# Substitutions in an antibody Fv against an archaeal homing endonuclease

The target was a LAGLIDADG domain-containing homing endonuclease from Hadesarchaea archaeon.

Target sequence: MYQKERDWILGYLEAKGSFTLNMVRAKDRLYQNPAFFLSQKEREPLLLLRDLTGWGEVRKVGRLYRWEIRRKREVMMLLEFLEGGFRTPTKRRQYEKWKEAVLQWKQRGRS

Starting Fv, numbered sequentially along each chain (H: heavy, L: light; target residues unprefixed): VH: QVQLVQSGPEVKKPGTSMKISCKASGFNVTDYYIQWVRQARGQRLEWIGWIGMLFGLTNYAQKFQERVTITRDMSTSTAYMELSSLRSEDTAVYYCAATGVGLTWLAYWGQGTLVTVSS VL: DIQMTQSPSSLSASVGDRVTITCRASQSTGKGVNWYQQKPGRAPKLLIYASRILASGVPSRFSGSGSGTDFTLTISSLQPEDFATYYCQQNENDLYTFGQGTKLEIK

The two are predicted to dock like this:
Amino acid sequence: MYQKERDWILGYLEAKGSFTLNMVRAKDRLYQNPAFFLSQKEREPLLLLRDLTGWGEVRKVGRLYRWEIRRKREVMMLLEFLEGGFRTPTKRRQYEKWKEAVLQWKQRGRS
Amino acid sequence: QVQLVQSGPEVKKPGTSMKISCKASGFNVTDYYIQWVRQARGQRLEWIGWIGMLFGLTNYAQKFQERVTITRDMSTSTAYMELSSLRSEDTAVYYCAATGVGLTWLAYWGQGTLVTVSS
Amino acid sequence: DIQMTQSPSSLSASVGDRVTITCRASQSTGKGVNWYQQKPGRAPKLLIYASRILASGVPSRFSGSGSGTDFTLTISSLQPEDFATYYCQQNENDLYTFGQGTKLEIK
């Protein structure tokens, strides 16, 4: 049950997910706010991903639907979920770069 | 087989603290959050908080924020929940439960620990 | 801050009956709910996750549906072992909330 759902989610995210590094200006500095997006034509699989994880929002973007994980706490839980999970070298490299940004973002929130 | 085994029942006086353990076996604990939920006699389930076993991330219900501390020991695959400043209304069965990282349901439950707070 | 209200609080039914239990969130969660069965003196047992997916080993007479604020658990033909208390649970903003429970008793 857990392993089945985890493996399905992880495979889907590896195949179709996108790591983003959104540039945000605060005062006189430029920061990276990492997020995770997954787009496709059908809305229903994205709603299932949201219902299984409790993360993110689904919205229409042009001709597609997009599942967007932007909240800092959800991004941090996603980081934990993805740790060690990707099999393809390109996706692992993208993950590691994104992970670095997430950890820096975590440090900014600890005053 | 997946198993969560909790420490035994406790009787405590008001104003003291209690600390319950929850030892996991039969699965890789880094794949899970450990949840804490209590239930007073005849009452609803009440969520207390959780800890992620890999990163040690915690989240607490607002009601318990000032009195609860959830910790873990990775070397023993054990989570702990400590509740301070006990009152008679804290008398309940305390459960630990496991939620897969990235998921939302409490898939595996411990046997429960009765904590009785009386003078 | 989200409250989950179950209806009814208790219910009497006969073996073979169709039973529907509802769970209402105080505001739209935008996410699914999970359902649990609890018998006296025992820990809860997961029945349904993501509003509609049966947990492993749960009989097909159980089903779930709903979205937004309104969710239902249905037992299509009640069996003697189904007399228990049922709870819904949601996870919004990493906060877990259970409904107050619906006690299902034999008529």

All structures and substitution effects were computed predictions, not measurements.

## L to K at position H:54, E to R at position L:92

H:L54 in CDR-H2 lay against E80 and E83, while L:E92 in CDR-L3 had no lasting contact. Predicted binding was stronger than for the starting design, and this variant became the reference. H:K54 added hydrogen bonds to both glutamates, and L:R92 formed a salt bridge with E57. Both positive charges plausibly suited their acidic surroundings.

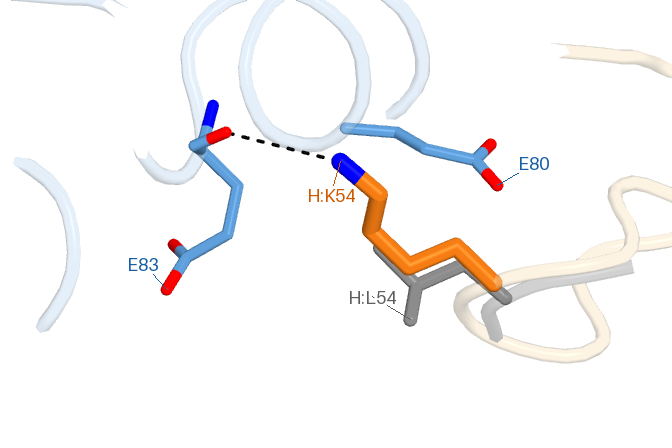
L to K at position H:54 beside E80 and E83, with the old side chain gray, the new orange and target residues blue. Dashes in these pictures mark polar contacts in a single prediction; some don't hold up in repeat predictions, and the text doesn't count them.

## K to Y at position L:31

This CDR-L1 lysine touched R50 and hydrogen-bonded to the G54 backbone. The variant was predicted to engage the target about as tightly as the reference, which was retained. Tyrosine preserved these contacts and reached W55, suggesting that the charge was dispensable.

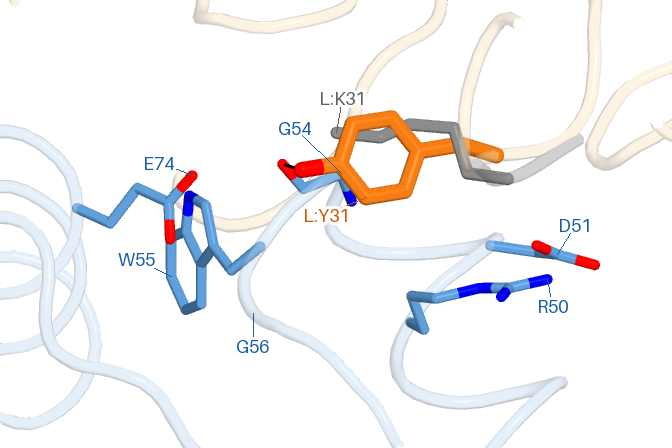
K to Y at position L:31, near R50, G54 and W55.

## T to K at position H:104, G to K at position L:32, Y to V at position L:49

H:T104 in CDR-H3 and L:G32 in CDR-L1 made backbone hydrogen bonds to L52 and D51, respectively; framework L:Y49 touched M1, E5 and L52. Modelling placed the variant below the reference. H:K104 reached G54 and W55, but both backbone bonds disappeared and L:V49 touched only M1. Any of these losses could have mattered.

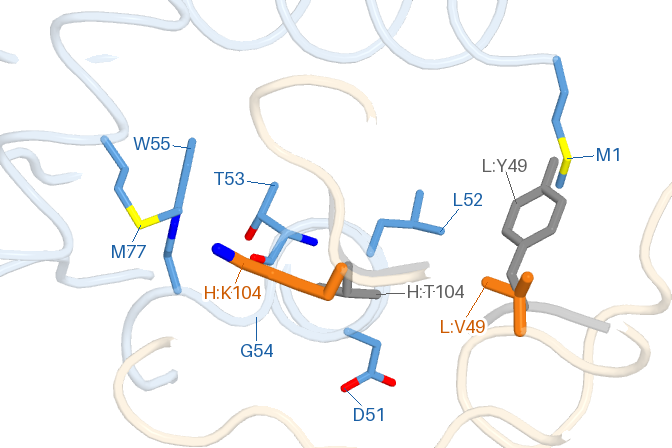
T to K at position H:104 and Y to V at position L:49, near M1, L52 and T53.

## G to N at position H:102

This CDR-H3 glycine grazed L52, T53, W55 and F81. Predicted binding was far weaker than for the reference. Asparagine pressed against T53 and W55, while H:V101 lost E80. The site probably lacked room for a side chain.

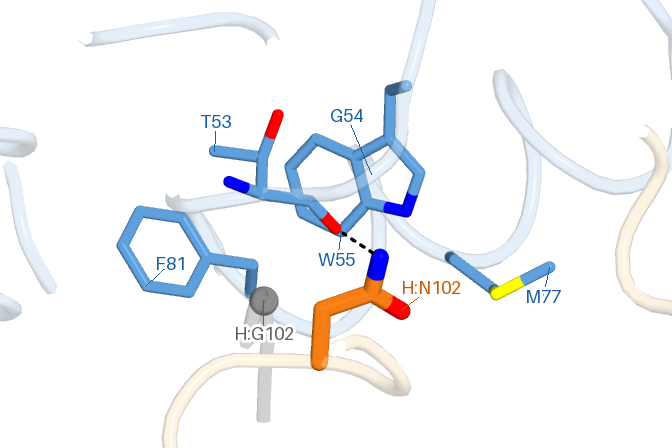
G to N at position H:102, near T53, W55 and F81.

## G to E at position H:52, N to L at position H:59, L to S at position H:103

In CDR-H2, H:G52 skirted E80 and H:N59 touched R73; H:L103 in CDR-H3 contacted Y2, E5 and L52. The variant was expected to bind much less tightly than the reference. H:L59 kept R73, but H:E52 brought negative charge near E80 and H:S103 touched only M1. Repulsion and lost hydrophobic packing were both plausible causes.

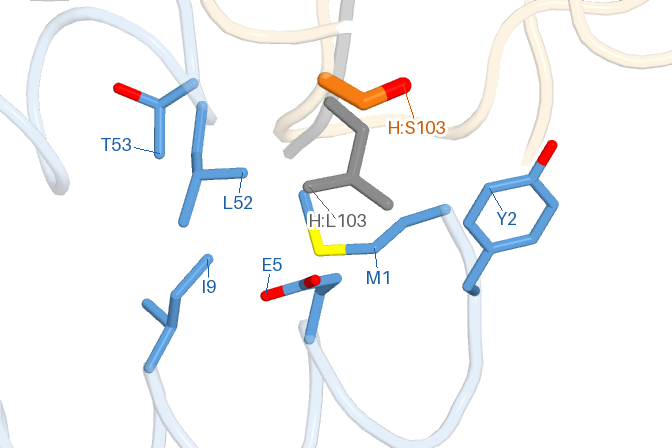
L to S at position H:103, near M1, Y2, E5 and L52.

## N to T at position H:59, A to R at position H:107

H:N59 rested against R73, and H:A107 in CDR-H3 brushed M1. The prediction put this variant about level with the reference, which stayed. Threonine hydrogen-bonded to R73 and arginine lay against M1, while H:T104 lost its L52 bond, perhaps offsetting the gains.

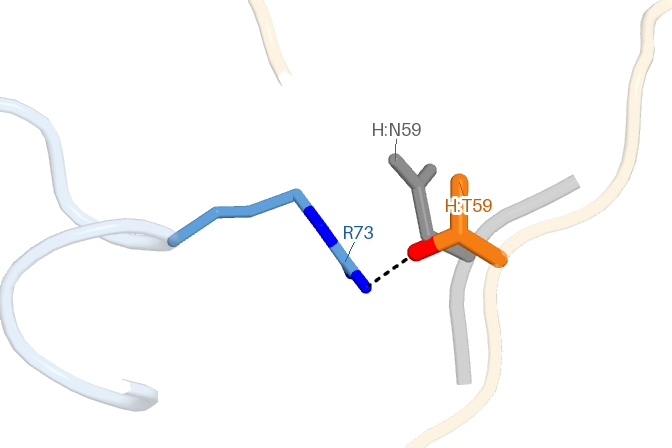
N to T at position H:59, beside R73.

## F to N at position H:55

This CDR-H2 phenylalanine covered L79, E80 and E83. Computed binding strength was similar to that of the reference, which was kept. Asparagine gave up the packing but hydrogen-bonded to E80, so a ring appeared optional here.

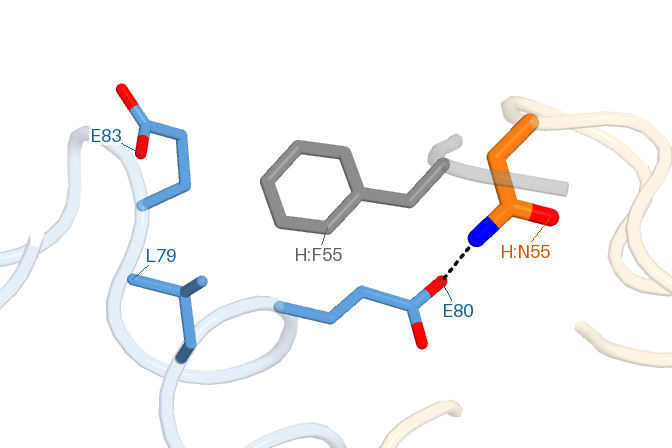
F to N at position H:55, near L79, E80 and E83.

## G to F at position H:100, G to K at position L:32

H:G100 in CDR-H3 grazed Y2, and the L:G32 backbone bonded to D51. The variant was predicted to bind less tightly than the reference. H:F100 contacted Y2, Q3 and R6, possibly displacing CDR-H1, which lost its hold on Y2. L:K32 again touched D51 without the backbone bond.

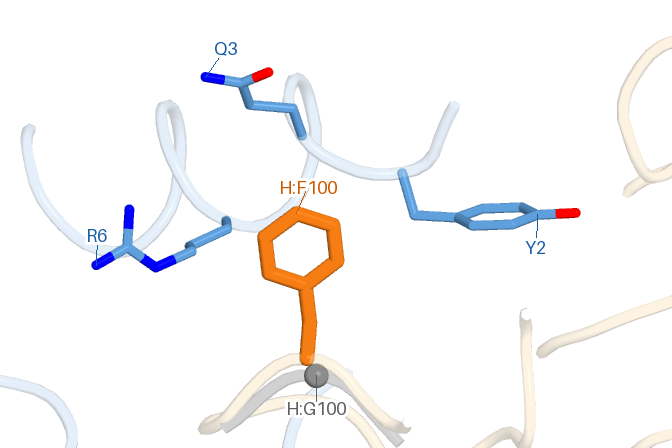
G to F at position H:100, near Y2, Q3 and R6.

## G to Y at position H:102, Y to L at position L:49

H:G102 lay close to W55 and F81, and L:Y49 hydrogen-bonded to E5. Modelling placed the variant far below the reference. H:Y102 met both aromatic residues, while L:L49 lost the E5 bond and only grazed L52. Crowding at H:102 fitted the asparagine result, although either substitution could have contributed.

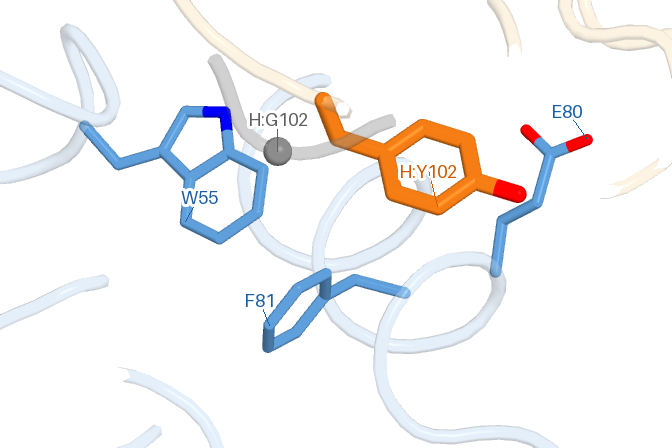
G to Y at position H:102, near W55, E80 and F81.

## F to W at position H:55, W to F at position H:105

H:F55 covered L79, E80 and E83, while H:W105 in CDR-H3 touched E5 and L52. Predicted binding exceeded that of the reference, and both substitutions were carried forward. H:W55 kept the same partners, H:F105 shifted to M1, and the H:V101 backbone bonded to Y2. These contacts did not clearly explain the gain.

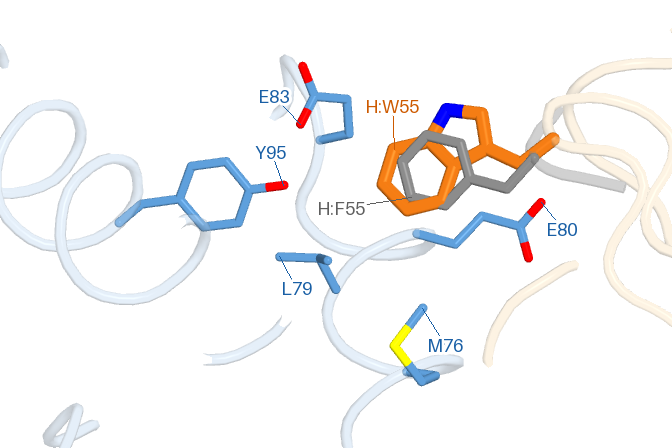
F to W at position H:55, near L79, E80 and E83.

## V to Q at position H:101

This CDR-H3 valine touched E80 and F81, and its backbone bonded to Y2. The variant was expected to engage the target more tightly than the reference and replaced it. Glutamine lost the Y2 bond but kept both other partners, while H:K54 and H:L57 gained contacts with E80. A flexible polar side chain may have suited this partly charged surface.

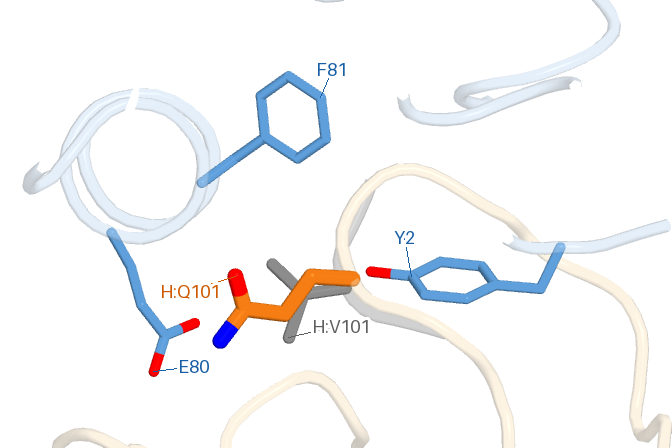
V to Q at position H:101, near Y2, E80 and F81.

## T to S at position H:30

This CDR-H1 threonine had no persistent target contact. Modelling placed the variant roughly level with the reference, which remained. Serine also stayed clear of the target, consistent with a tolerant position.

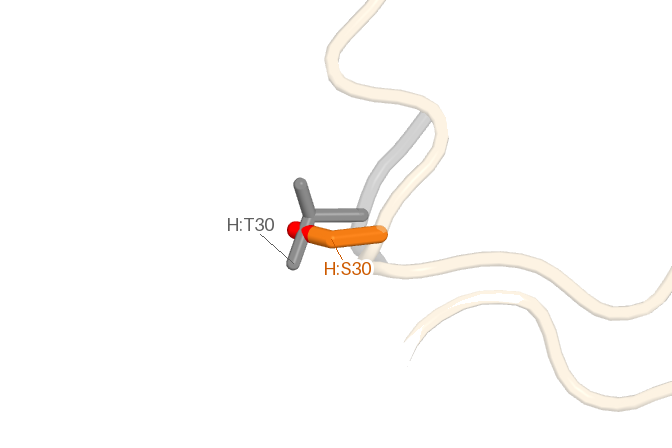
T to S at position H:30, with no target residue close enough to draw.

## Q to W at position H:101, A to I at position L:55

H:Q101 touched E80 and F81; L:A55 in CDR-L2 had no steady partner. Predicted binding fell far below that of the reference. Tryptophan additionally reached Y2 and M77, and isoleucine reached M1, but H:Y33 and H:K54 lost hydrogen bonds to E80. The added bulk may have disturbed that cluster.

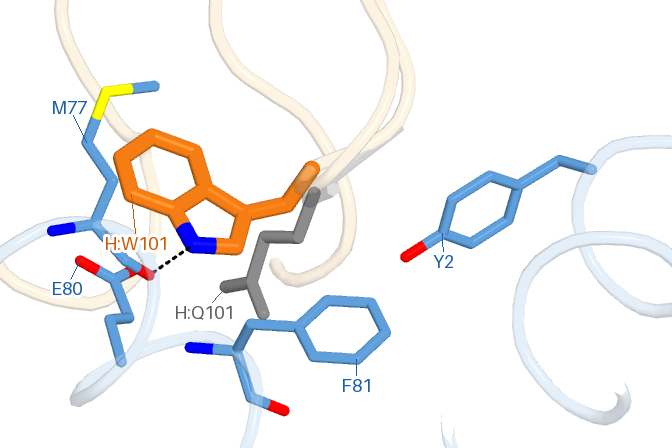
Q to W at position H:101, near M77, E80 and F81.

## G to D at position H:100, F to Y at position H:105, G to A at position L:30

Neither heavy-chain residue made steady contact in the reference, and the L:G30 backbone in CDR-L1 bonded to R50. The variant was predicted to bind far less tightly. H:D100 bonded to M1, H:Y105 touched Y2, and L:A30 kept its bond. CDR-H2 lost contacts with E80 and E83, suggesting a shifted fit with no single identifiable cause.

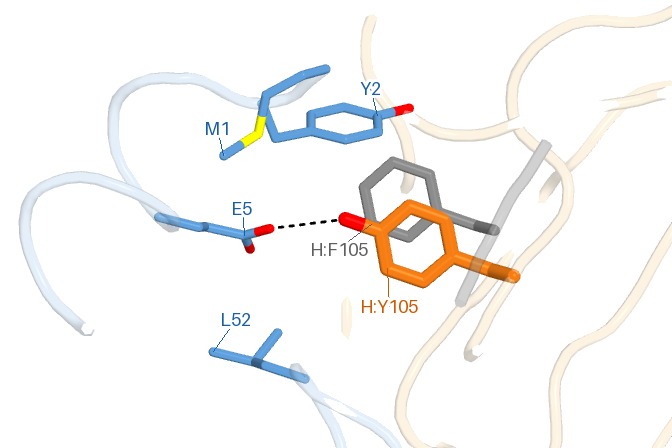
F to Y at position H:105, near M1, Y2, E5 and L52.

## G to Y at position L:32, S to Y at position L:56, N to W at position L:93

L:G32 bonded to D51, L:S56 in CDR-L2 brushed M1, and L:N93 in CDR-L3 bonded to R71. Modelling placed the variant far below the reference. No reliable binding arrangement emerged, so obstruction by the large rings remained a conjecture.

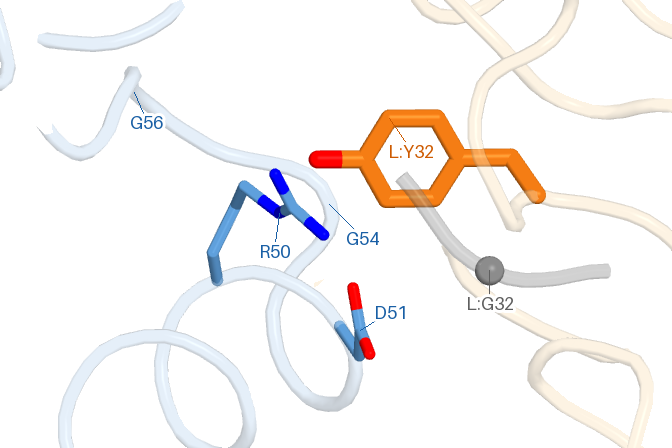
G to Y at position L:32, near R50, D51 and G54.

## W to F at position H:55, Q to T at position H:101

H:W55 covered L79, E80 and E83, and H:Q101 touched E80 and F81. Computed binding roughly matched that of the reference, which was retained. Both replacements kept those partners. Threonine added hydrogen bonds to R6, perhaps balancing the loss of contact between H:Y33 and E80.

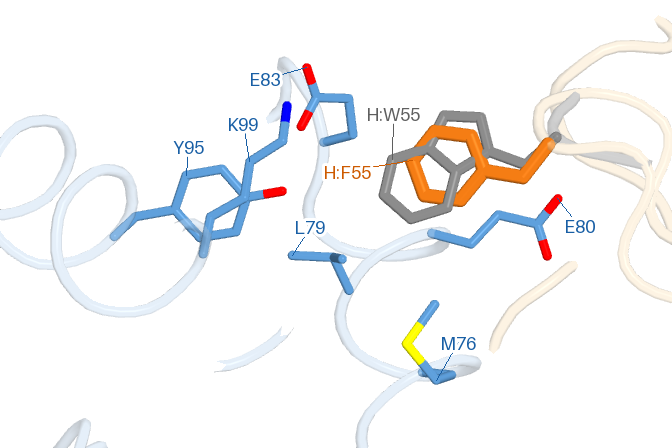
W to F at position H:55, near L79, E80 and E83.

## K to F at position H:54, L to A at position H:57, G to N at position L:32

H:K54 bonded to the E80 backbone, H:L57 in CDR-H2 touched M76 and E80, and L:G32 bonded to D51. The variant was expected to bind much less tightly than the reference. Its placement was too uncertain to assign contacts, though lost charge, reduced packing or crowding at L:32 could have contributed.

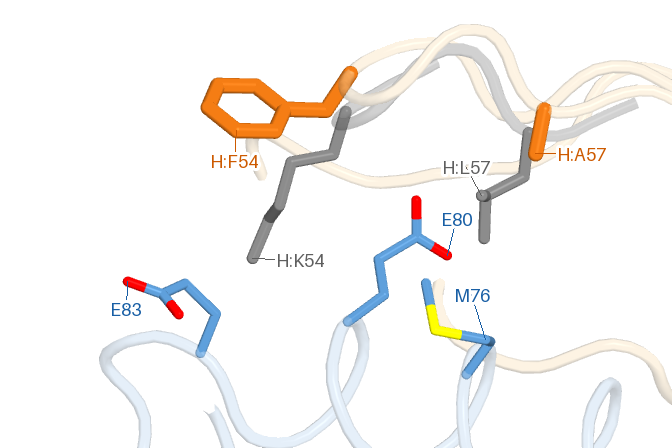
K to F at position H:54 and L to A at position H:57, overlaid on the reference pose near M76, E80 and E83.

## D to R at position H:31, T to N at position H:104, A to G at position L:55

H:D31 in CDR-H1 and L:A55 lacked steady contacts, while H:T104 touched T53. Modelling placed the variant above the reference, and it was adopted. H:R31 hydrogen-bonded to R6 and the F81 backbone, H:N104 bonded to the D51 and L52 backbones, and L:G55 grazed Y2. The new bonds plausibly helped, although no substitution was tested alone.

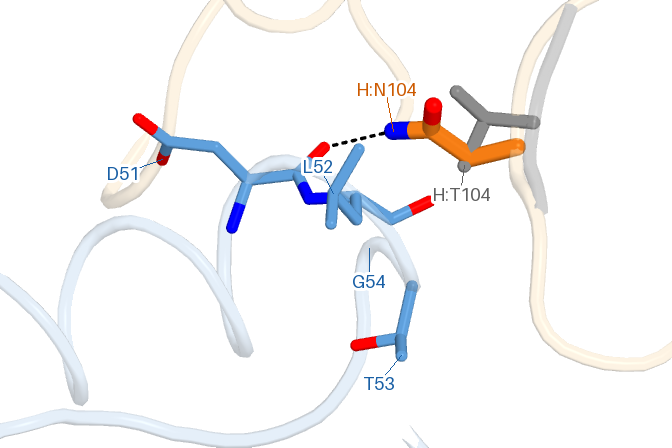
T to N at position H:104, near D51, L52, T53 and G54.

## The final design and what the target favored

That last variant was the best overall, with a confidently modelled interface and far stronger predicted binding than the starting Fv.

Final sequence: VH: QVQLVQSGPEVKKPGTSMKISCKASGFNVTRYYIQWVRQARGQRLEWIGWIGMKWGLTNYAQKFQERVTITRDMSTSTAYMELSSLRSEDTAVYYCAATGQGLNFLAYWGQGTLVTVSS VL: DIQMTQSPSSLSASVGDRVTITCRASQSTGKGVNWYQQKPGRAPKLLIYASRILGSGVPSRFSGSGSGTDFTLTISSLQPEDFATYYCQQNRNDLYTFGQGTKLEIK

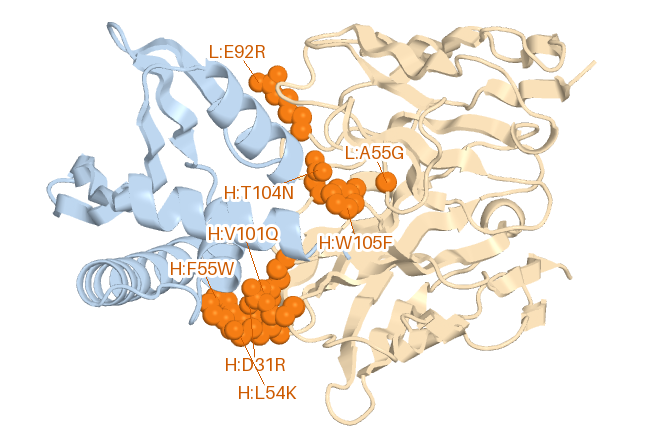
The final complex, with the target pale blue, the binder pale orange and substituted side chains as orange spheres.

The predictions favored a mixed surface around M77, E80 and E83: tyrosine at H:33, lysine at H:54, leucine at H:57 and a modest polar residue at H:101. Tryptophan served at H:55, although smaller residues were tolerated there. Along R50 to G54, the best design used hydrogen bonds from H:N104 and L:30 to L:32. Arginines at L:52 and L:92 paired with D51 and E57, H:R31 reached the F81 backbone, and L:Y49 held Y2, E5 and L52.

The clearest thing to avoid was a side chain at H:102. Replacing glycine at H:52, H:100 or L:32, shrinking H:L103 or L:Y49, and placing tryptophan at H:101 also accompanied weaker predicted binding, though always alongside other substitutions.